# Fitting a minibinder to a greasy patch ringed by charges

This site posed a problem of mixed chemistry. Its hydrophobic side chains sat among acids and bases, so a binder had to cover a greasy surface while leaving the neighboring charges either paired or in water. The target was a rhodanese domain-containing protein from Phycisphaerae, and the binder was a 73-residue minibinder that met it with two helices. All structures and outcomes here came from computation rather than experiment.

Target sequence: MIDTNSEPPMRPTPSAPVILASFLALAGACGCTQKTSDRDLQPVTPAEAVNLAAKGGGGLFSSDARAAWVDPRSPARFETAHIPSAINLYFGSGDFENDSLVALKDRSPVIVYGTDYQDILADAASKRLIELGIKDVYTLRGGLLQWAKDGNDVDGTDPDSAAE

Starting binder: QSAAERERRIQRALRRFIREVKKYVDNDLDDLEEELGPDATEEQRERLRRRRRRNQRRLSRAKKREYDDLVNQ

Folding the sequences together gives this model.
């Protein structure tokens, strides 16, 4: 399903390092100031996300280093309705980067969602996490709205509001 | 404590929020515009303009939601 709204590749060939530069921001700053772009995003449907999260468990001991569902919306919106076990990493927080590094340590996959298909926060938060060096970041297509419409569970004080 | 002071704090928080969102949203469009160059066709330029309008609408929705959330704190 790769639909090409994309232009033909006139791009200079970037070096595609396999090296995980997420560990040293200073070393990367020397000449590897690569912006995170939409091409770095990995969109997944709710069904694909569930499958990814299940596989992230692996064996018995690896089940403790499991998927993280990330909600970048305000705490009030999170409290109202969210994906079960999601972590609220509020994009507007001045502590977003530090909280993300702590909460997402050793997590895989990391699945970021917003309200719906139009919620630009999911894209922005995903890019911001990738820039921090968080690995295995995926973006949930259709957000909480599509998740709920697909019949998946929703927690919160008003979980039915997710499908509205 | 005054209504005016409260509104100024909300507007500062909102500007910071929008600045951060735009930092991560505008990257692709700036790259696409640079790749078009002076020889771009009008069809290519119109595609970019449509993408910018779509992102502006999405950003406006995010801004409104964030403002509402800040007001209700």
């Amino acid at each position: 399903m790769i639909d090409t709204n994309s232009e033909p590749p006139m791009r200079p060939t970037p070096s595609a390092p396999v090296i995980l530069a997420s560990f040293l921001a200073l070393a990367g700053a020397c000449g590897c100031t690569q912006k995170t772009s939409d091409r770095d995003l990995q969109p997944v449907t709710p069904a694909e996300a569930v499958n990814l999260a299940a596989k992230g468990g692996g064996g018995l001991f690896s089940s403790d280093a499991r998927a993280a569902w990330v909600d970048p919306r305000s705490p009030a919106r999170f409290e109202t309705a969210h994906i079960p076990s999601a972590i609220n990493l509020y994009f507007g927080s001045g502590d977003f980067e530090n909280d993300s590094l702590v909460a997402l340590k050793d997590r895989s996959p990391v699945i970021v969602y917003g309200t719906d298909y139009q919620d630009i926060l999911a894209d922005a938060a995903s890019k911001r996490l990738i820039e921090l060096g968080i690995k295995d970041v995926y973006t949930l297509r259709g957000g909480l709205l599509q998740w709920a419409k697909d019949g998946n569970d929703v927690d919160g004080t008003d979980p039915d509001s997710a499908a509205e | 404590q005054s209504a005016a002071e409260r509104e100024r704090r909300i507007q500062r928080a909102l500007r910071r929020f929008i600045r951060e969102v735009k930092k991560y949203v505008d990257n692709d469009l700036d790259d696409l515009e640079e790749e078009l160059g002076p020889d771009a066709t009008e069809e290519q330029r119109e595609r970019l303009r449509r993408r910018r309008r779509r992102n502006q609408r999405r950003l406006s929705r995010a801004k409104k939601r964030e403002y509402d959330d800040l007001v209700n704190q």

The target's hydrophobic patch comprised Phe91, Ile120, Leu121 and Ala124, with Lys127, Arg128 and Glu131 along one edge and Asp38, Asp116 and Asp119 nearby. Each variant was built on the incumbent, the best design up to that point, and compared with it. Swaps always refer to binder positions.

## 1. R19A/E66I

R19A/E66I made no real difference to predicted binding. Binder position 19 had no stable contact either way. On helix 2, Glu66 had rested against the target's Tyr90 and hydrogen-bonded to it, and isoleucine did neither. That link seemed dispensable, although new packing by the binder's Phe17 and Val25 may have compensated.

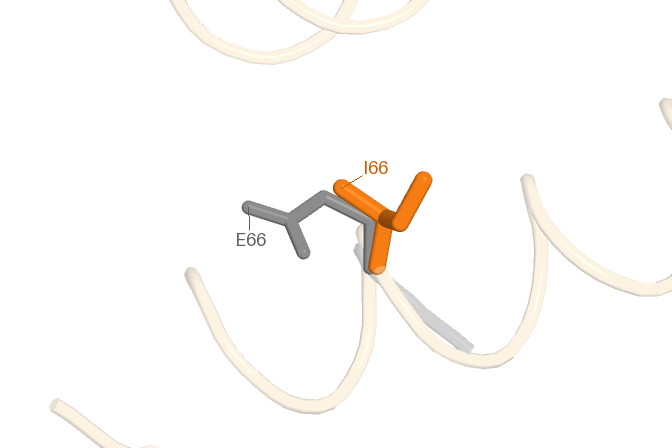
E66I, with the old binder overlaid on the new pose, the old side chain gray and the new one orange; target residues, blue in these close-ups, are too distant to appear. Dashes in these pictures mark polar contacts in a single prediction; the description keeps to bonds found in a majority of the models.

## 2. E20N/N27E

The computed effect of E20N/N27E was unfavorable. On helix 1, Glu20 had paired with the target's Arg128 and leaned on Phe91, whereas neutral asparagine only grazed Phe91. Asn27 had touched the target's Lys35 and hydrogen-bonded to the Thr36 backbone. Glutamate, which normally cannot donate a hydrogen bond, kept neither contact. Either loss could have been responsible.

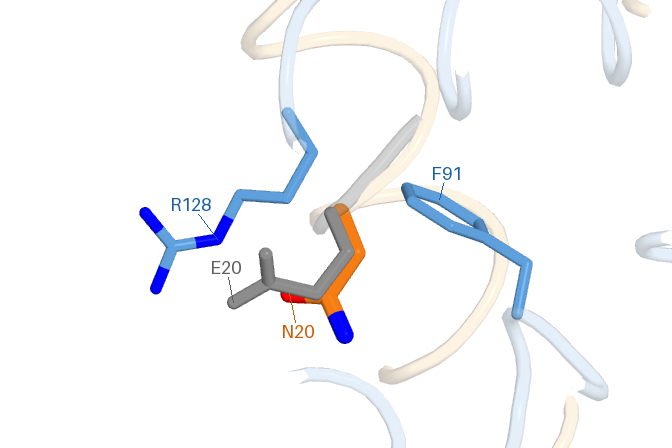
E20N beside target Phe91 and Arg128.

## 3. E35A/A62R

The E35A/A62R variant was predicted to bind far less tightly than the incumbent. Binder position 35 had no lasting contact before or after. Ala62, on helix 2, had just reached the target's Ile120, and a long, charged arginine plausibly did not suit that greasy spot. It found no steady partner, the pose shifted, and the binder's Glu20 lost its salt bridge to target Arg128.

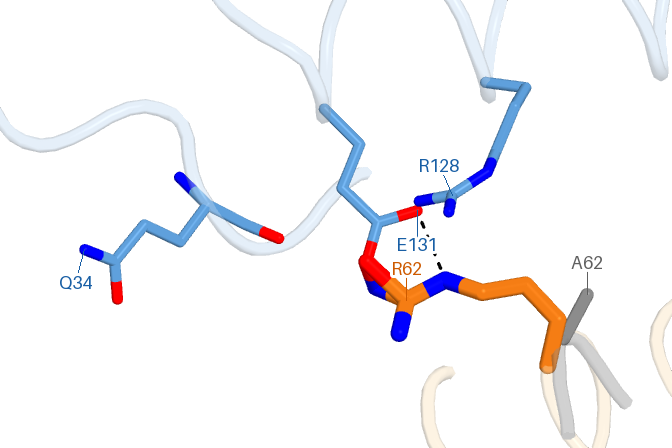
A62R with target Gln34, Arg128 and Glu131, the old binder overlaid on the new pose.

## 4. R47A/R58Q

The R47A/R58Q variant probably bound about equally well, going by the model. Position 47 was not engaged with the target. Farther along helix 2, Gln58 kept the arginine's packing on target Gln118 and Ile120 but gave up its salt bridge to Asp123 and its hydrogen bond to the Gln118 backbone. Packing thus seemed to matter more here than charge.

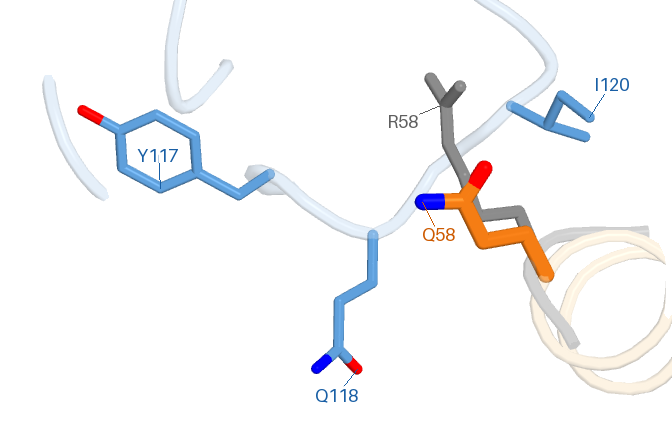
R58Q near target Tyr117, Gln118 and Ile120, the old binder overlaid on the new pose.

## 5. V21I/R58V

Prediction placed V21I/R58V below the incumbent. Val21, on helix 1, had touched only the target's Phe91, and isoleucine added Ile120, Leu121 and Ala124. Val58, however, held only Ile120, losing Gln118 and Asp123. Since glutamine had been tolerated there, valine may have been too short to cover Gln118, though the two swaps were not separated.

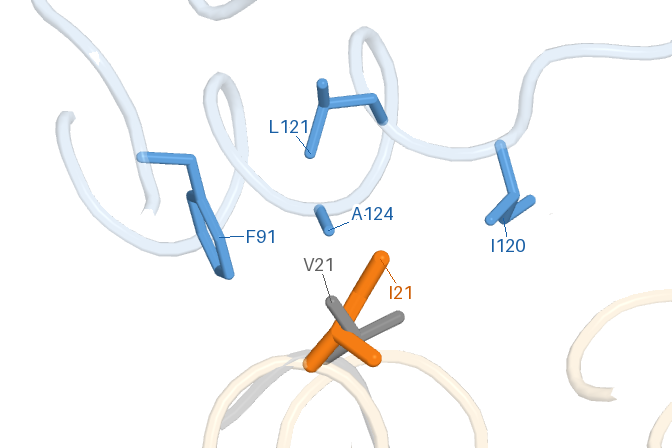
V21I among target Phe91, Ile120, Leu121 and Ala124.

## 6. V25L/E35Y

V25L/E35Y came out as probably indistinguishable from the incumbent in modelled binding. Leu25 kept valine's contact with target Ile120 and gained a backbone hydrogen bond to target Lys35, while the binder's Tyr35 found no partner. The pose shifted, bringing binder Asp26 to target Ser37 and Asp38 but breaking the bond between binder Tyr24 and target Glu131. Gains and losses apparently cancelled.

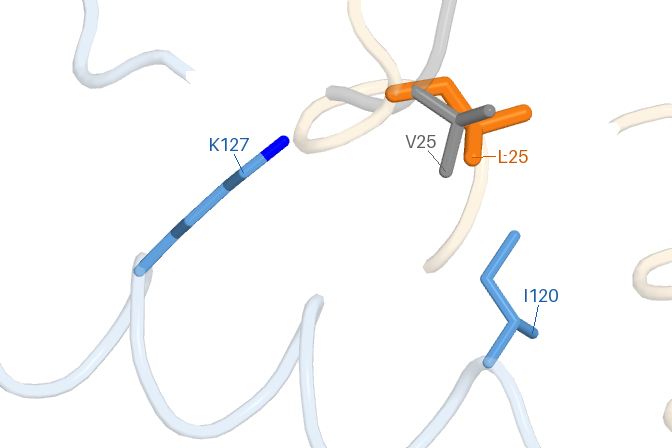
V25L with target Ile120 and Lys127, the old binder overlaid on the new pose.

## 7. D28N/E66Y

D28N/E66Y made predicted binding weaker. Asp28, on helix 1, had sat against the target's Ser37 and Asp38, bonded to the Asp38 backbone and paired with Lys127. Asparagine, similar in shape but uncharged, lost all of this as the pose moved. Tyr66 still touched target Tyr90, without the hydrogen bond. With position 66 tolerant earlier, the missing carboxylate at 28 was the likelier cause.

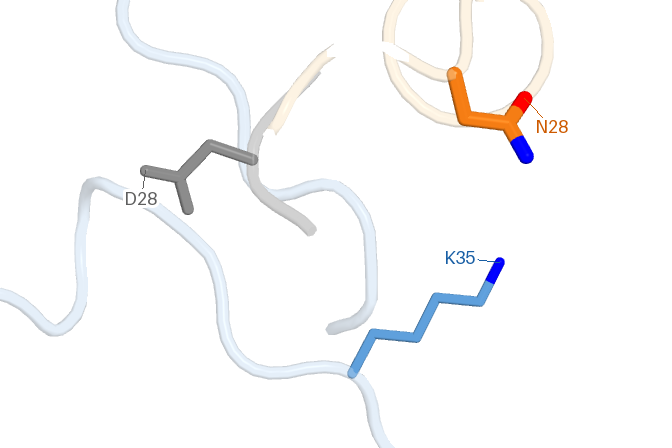
D28N near target Lys35, the old binder overlaid on the new pose.

## 8. E35K/R58H

For E35K/R58H, the computed effect on binding was essentially nil. Reversing the charge at binder position 35 created no contact. His58 preserved the packing on target Gln118 and Ile120 and the bond to the Gln118 backbone, dropping only the Asp123 salt bridge. That ion pair again looked optional.

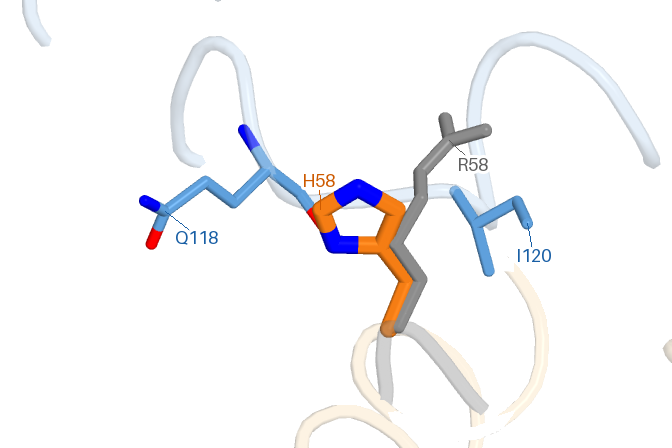
R58H against target Gln118 and Ile120, the old binder overlaid on the new pose.

## 9. D31N/E35K

The D31N/E35K variant was expected to bind about as tightly as the incumbent. On helix 1, Asp31 had formed a salt bridge with the target's Lys35, which asparagine merely brushed. The binder's own new Lys35 stayed unengaged. Ion pairs at an interface's edge often gain little because water competes for both partners, which may have applied here.

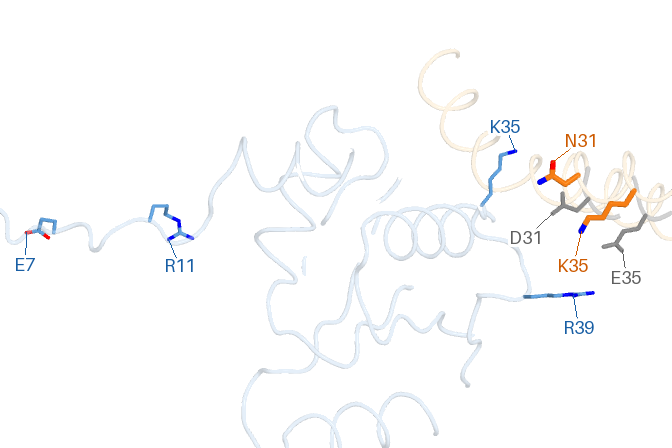
D31N/E35K with target Glu7, Arg11, Lys35 and Arg39.

## 10. E20D/V21L

The E20D/V21L variant probably bound about as well as the incumbent in the model. Asp20, though shorter than glutamate, kept the target's Arg128 salt bridge and Phe91 contact, consistent with an acid being useful there. Leu21 extended from target Phe91 to Ile120 and Leu121. As with isoleucine earlier, broader coverage from position 21 did not yield a better variant.

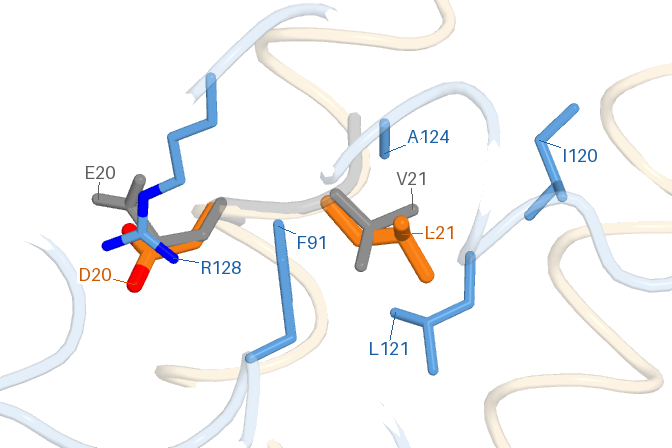
E20D/V21L facing target Phe91, Ile120, Leu121, Ala124 and Arg128.

## 11. E35R/R61G

The calculation put E35R/R61G level with the incumbent. The binder's Arg35 came near the like-charged target Arg39. On helix 2, Gly61 abandoned the arginine's salt bridge to target Asp116 and its packing on Gln118. Glycine also tends to destabilize helices, so these changes did not explain the tie, unless all were minor.

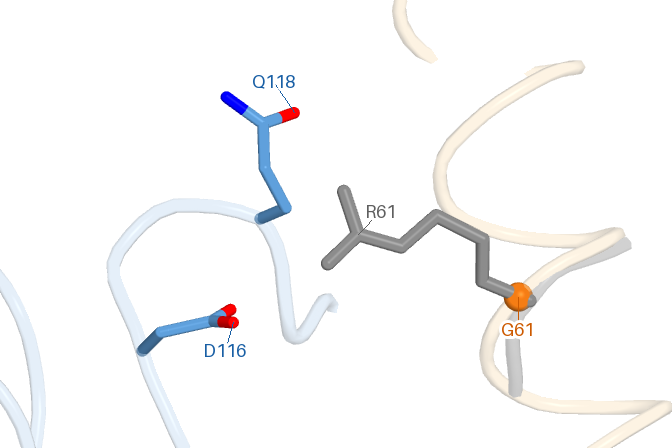
R61G beside target Asp116 and Gln118.

## 12. Y24Q/E66L

Y24Q/E66L stood out as far looser than the incumbent in predicted binding. Tyr24, on helix 1, had spanned the target's Phe91, Ala124, Lys127, Arg128 and Glu131. Glutamine retained the hydrogen bonds to Lys127 and Glu131 but no longer packed against Phe91, Arg128 or Glu131, and binder Glu20 lost its salt bridge. Leu66 touched target Tyr90 without bonding to it. The likeliest reading was that hydrogen bonds could not replace the ring's broad surface.

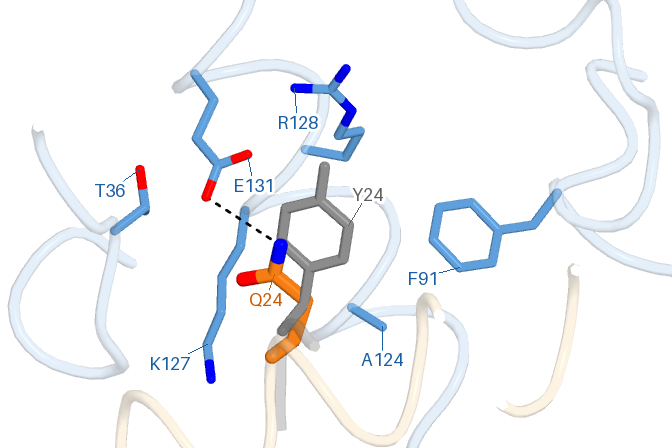
Y24Q amid target Thr36, Phe91, Ala124, Lys127, Arg128 and Glu131.

## 13. E34D/A62L

E34D/A62L made predicted binding stronger. Binder position 34 had no stable contact with either acid. Where Ala62 had only skimmed the target's Ile120, leucine settled onto both Ile120 and Leu121, and binder Arg65 gained a hydrogen bond to target Thr115. Filling a hydrophobic gap was the natural explanation, though A62L was never tested alone. Both swaps were carried forward in the new incumbent.

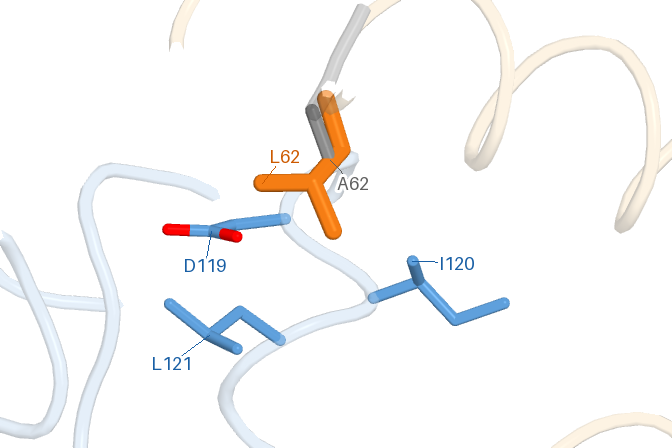
A62L next to target Asp119, Ile120 and Leu121.

## 14. D28Y/E66Y

The modelled effect of D28Y/E66Y was unfavorable. Tyr28 kept the aspartate's contacts with target Ser37 and Asp38, added Lys35 and hydrogen-bonded to Asp38, while Tyr66 preserved both interactions with target Tyr90. The contacts therefore offered no clear explanation. Both replacements of Asp28 had fared worse, but both came with E66Y, leaving the cause unresolved.

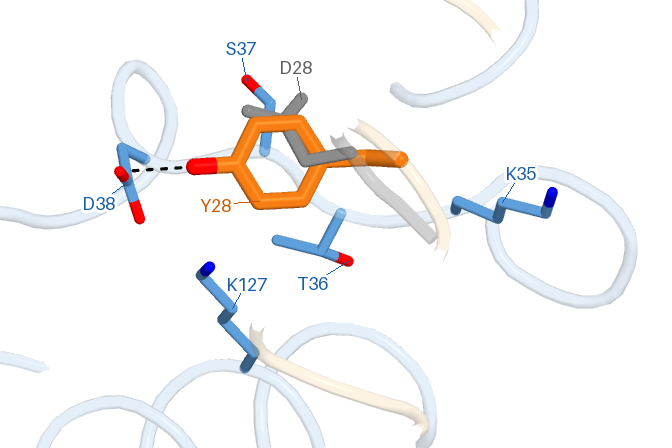
D28Y with target Lys35, Thr36, Ser37, Asp38 and Lys127, the old binder overlaid on the new pose.

## 15. Y24K/E66K

The Y24K/E66K variant was predicted to bind much less tightly than the incumbent. Lys24 gained a salt bridge to the target's Glu131, but lost Phe91 and put a positive charge beside Arg128. The binder's Glu20 also came off those two residues' surfaces. Lys66 still hydrogen-bonded to target Tyr90. A second large drop without Tyr24 strengthened the case for its ring.

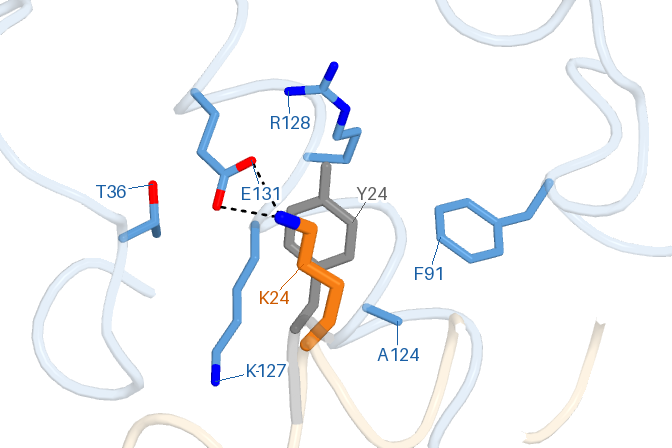
Y24K amid target Thr36, Phe91, Ala124, Lys127, Arg128 and Glu131.

## 16. F17M/L70V

The F17M/L70V variant probably bound worse, according to the model. On helix 1, Met17 reached the same target residues as phenylalanine: Phe91, Gly92 and Leu121. On helix 2, Val70 lost leucine's faint touch on target Tyr90. A flexible methionine may have fitted less snugly than a flat ring, but the contacts did not settle this, and binder Glu20 and Tyr24 also lost an interaction or two.

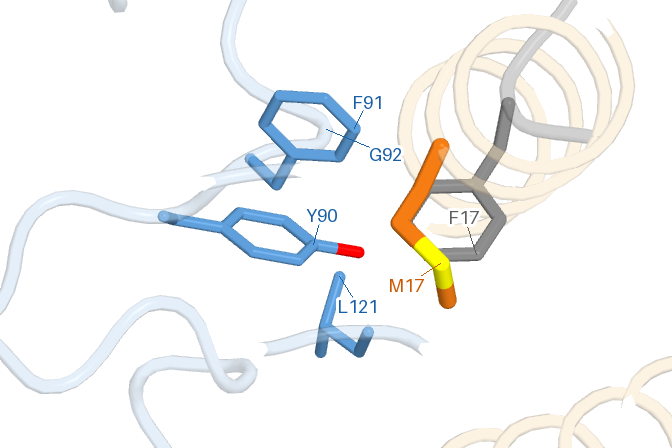
F17M against target Tyr90, Phe91, Gly92 and Leu121.

## 17. N55K/R58Q

Prediction placed N55K/R58Q above the incumbent. On helix 2, Lys55 traded asparagine's contact with target Ile120 for a salt bridge to Asp38, despite approaching Lys127. Gln58 lost the target's Asp123 but still touched Ile120 and hydrogen-bonded to Gln118. The binder's Asp28 regained its pairing with target Lys127, while Tyr24 left Phe91 and bonded to Arg128. R58Q had appeared in a tie earlier, suggesting without proving that the lysine drove the gain. Both swaps joined the incumbent.

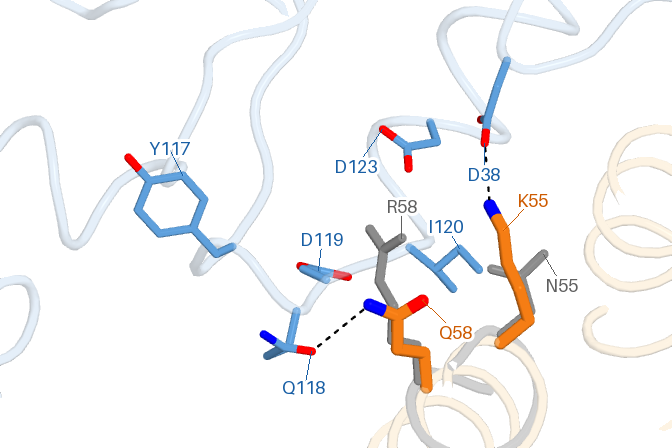
N55K/R58Q with target Asp38, Tyr117, Gln118, Asp119, Ile120 and Asp123.

## 18. F17W/L62Y

F17W/L62Y came out as far looser than the incumbent in computed binding. Trp17 kept only the target's Gly92, losing Phe91 and Leu121. Tyr62 still lay on target Ile120 and Leu121, but brought a bulkier ring and a hydroxyl to that nonpolar surface. Overcrowding seemed plausible at either position, with the visible losses at 17.

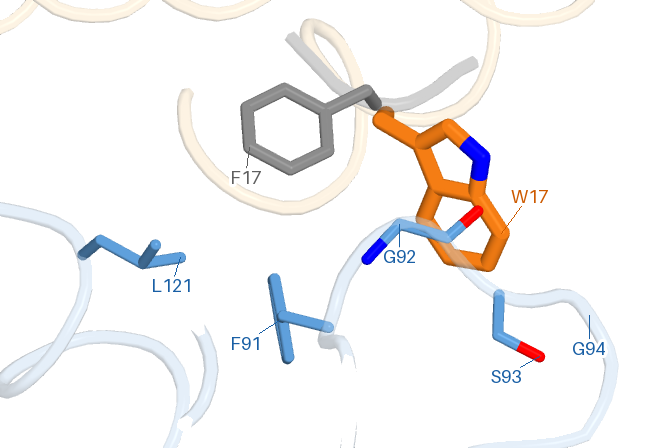
F17W near target Phe91, Gly92, Ser93, Gly94 and Leu121.

## 19. R54L/Q58R

R54L/Q58R left predicted binding about the same. On helix 2, Leu54 just grazed the target's Gln118, where arginine had made no stable contact. The restored Arg58 kept glutamine's bond to Gln118 and contact with Ile120, adding some packing on Gln118. The two side chains again looked interchangeable, and the incumbent stayed.

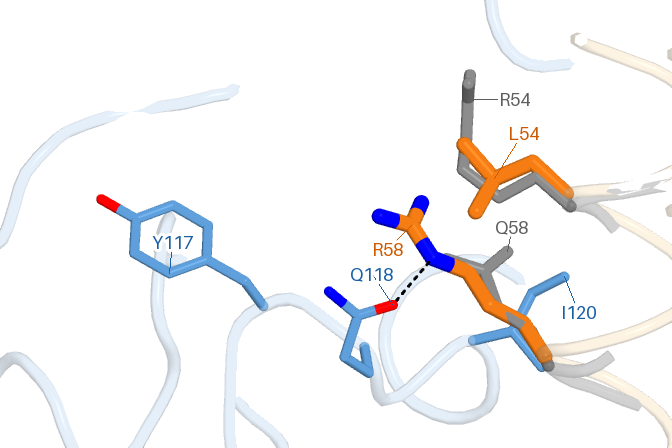
R54L/Q58R beside target Tyr117, Gln118 and Ile120.

## What the target wanted

The best design overall was variant 17, carrying E34D/N55K/R58Q/A62L. It was predicted to bind better than the start, with a confidently modelled interface.

Final binder: QSAAERERRIQRALRRFIREVKKYVDNDLDDLEDELGPDATEEQRERLRRRRRRKQRQLSRLKKREYDDLVNQ

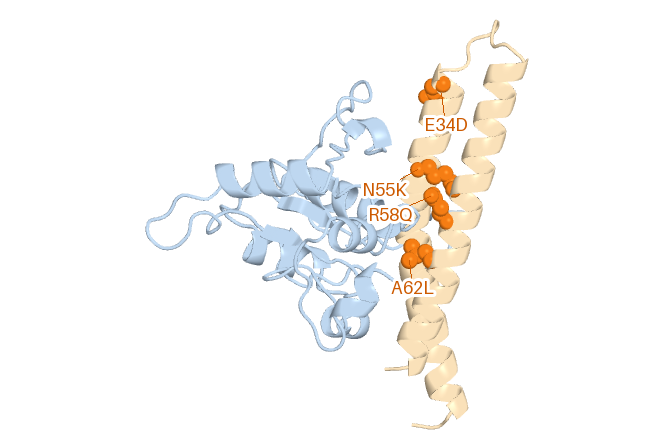
The final complex, with the target pale blue, the binder pale orange and the side chains changed from the start as orange spheres.

Because swaps came in pairs, the preferences at single positions remained inferences. The predictions favored a well-fitted core: binder Phe17 on target Phe91 and Leu121, Leu62 on Ile120 and Leu121, and Tyr24 across Ala124, Lys127, Arg128 and Glu131. Valine sufficed at binder position 21.

Around that core, they favored an acid at binder position 20 for target Arg128, Asp28 for target Lys127, Lys55 for target Asp38 and Asn27 for the target's Thr36 backbone. Position 58 accepted arginine, glutamine or histidine, all polar and long enough to reach target Gln118 and Ile120. Binder positions 31, 35 and 61 appeared forgiving, and 66 tolerated isoleucine.

The predictions argued against replacing the Tyr24 ring with a flexible polar chain, methionine or tryptophan at 17, arginine or tyrosine at 62, valine at 58, and removing the acids at 20 or 28. Fit and charge placement appeared to count for more than simply touching additional target residues.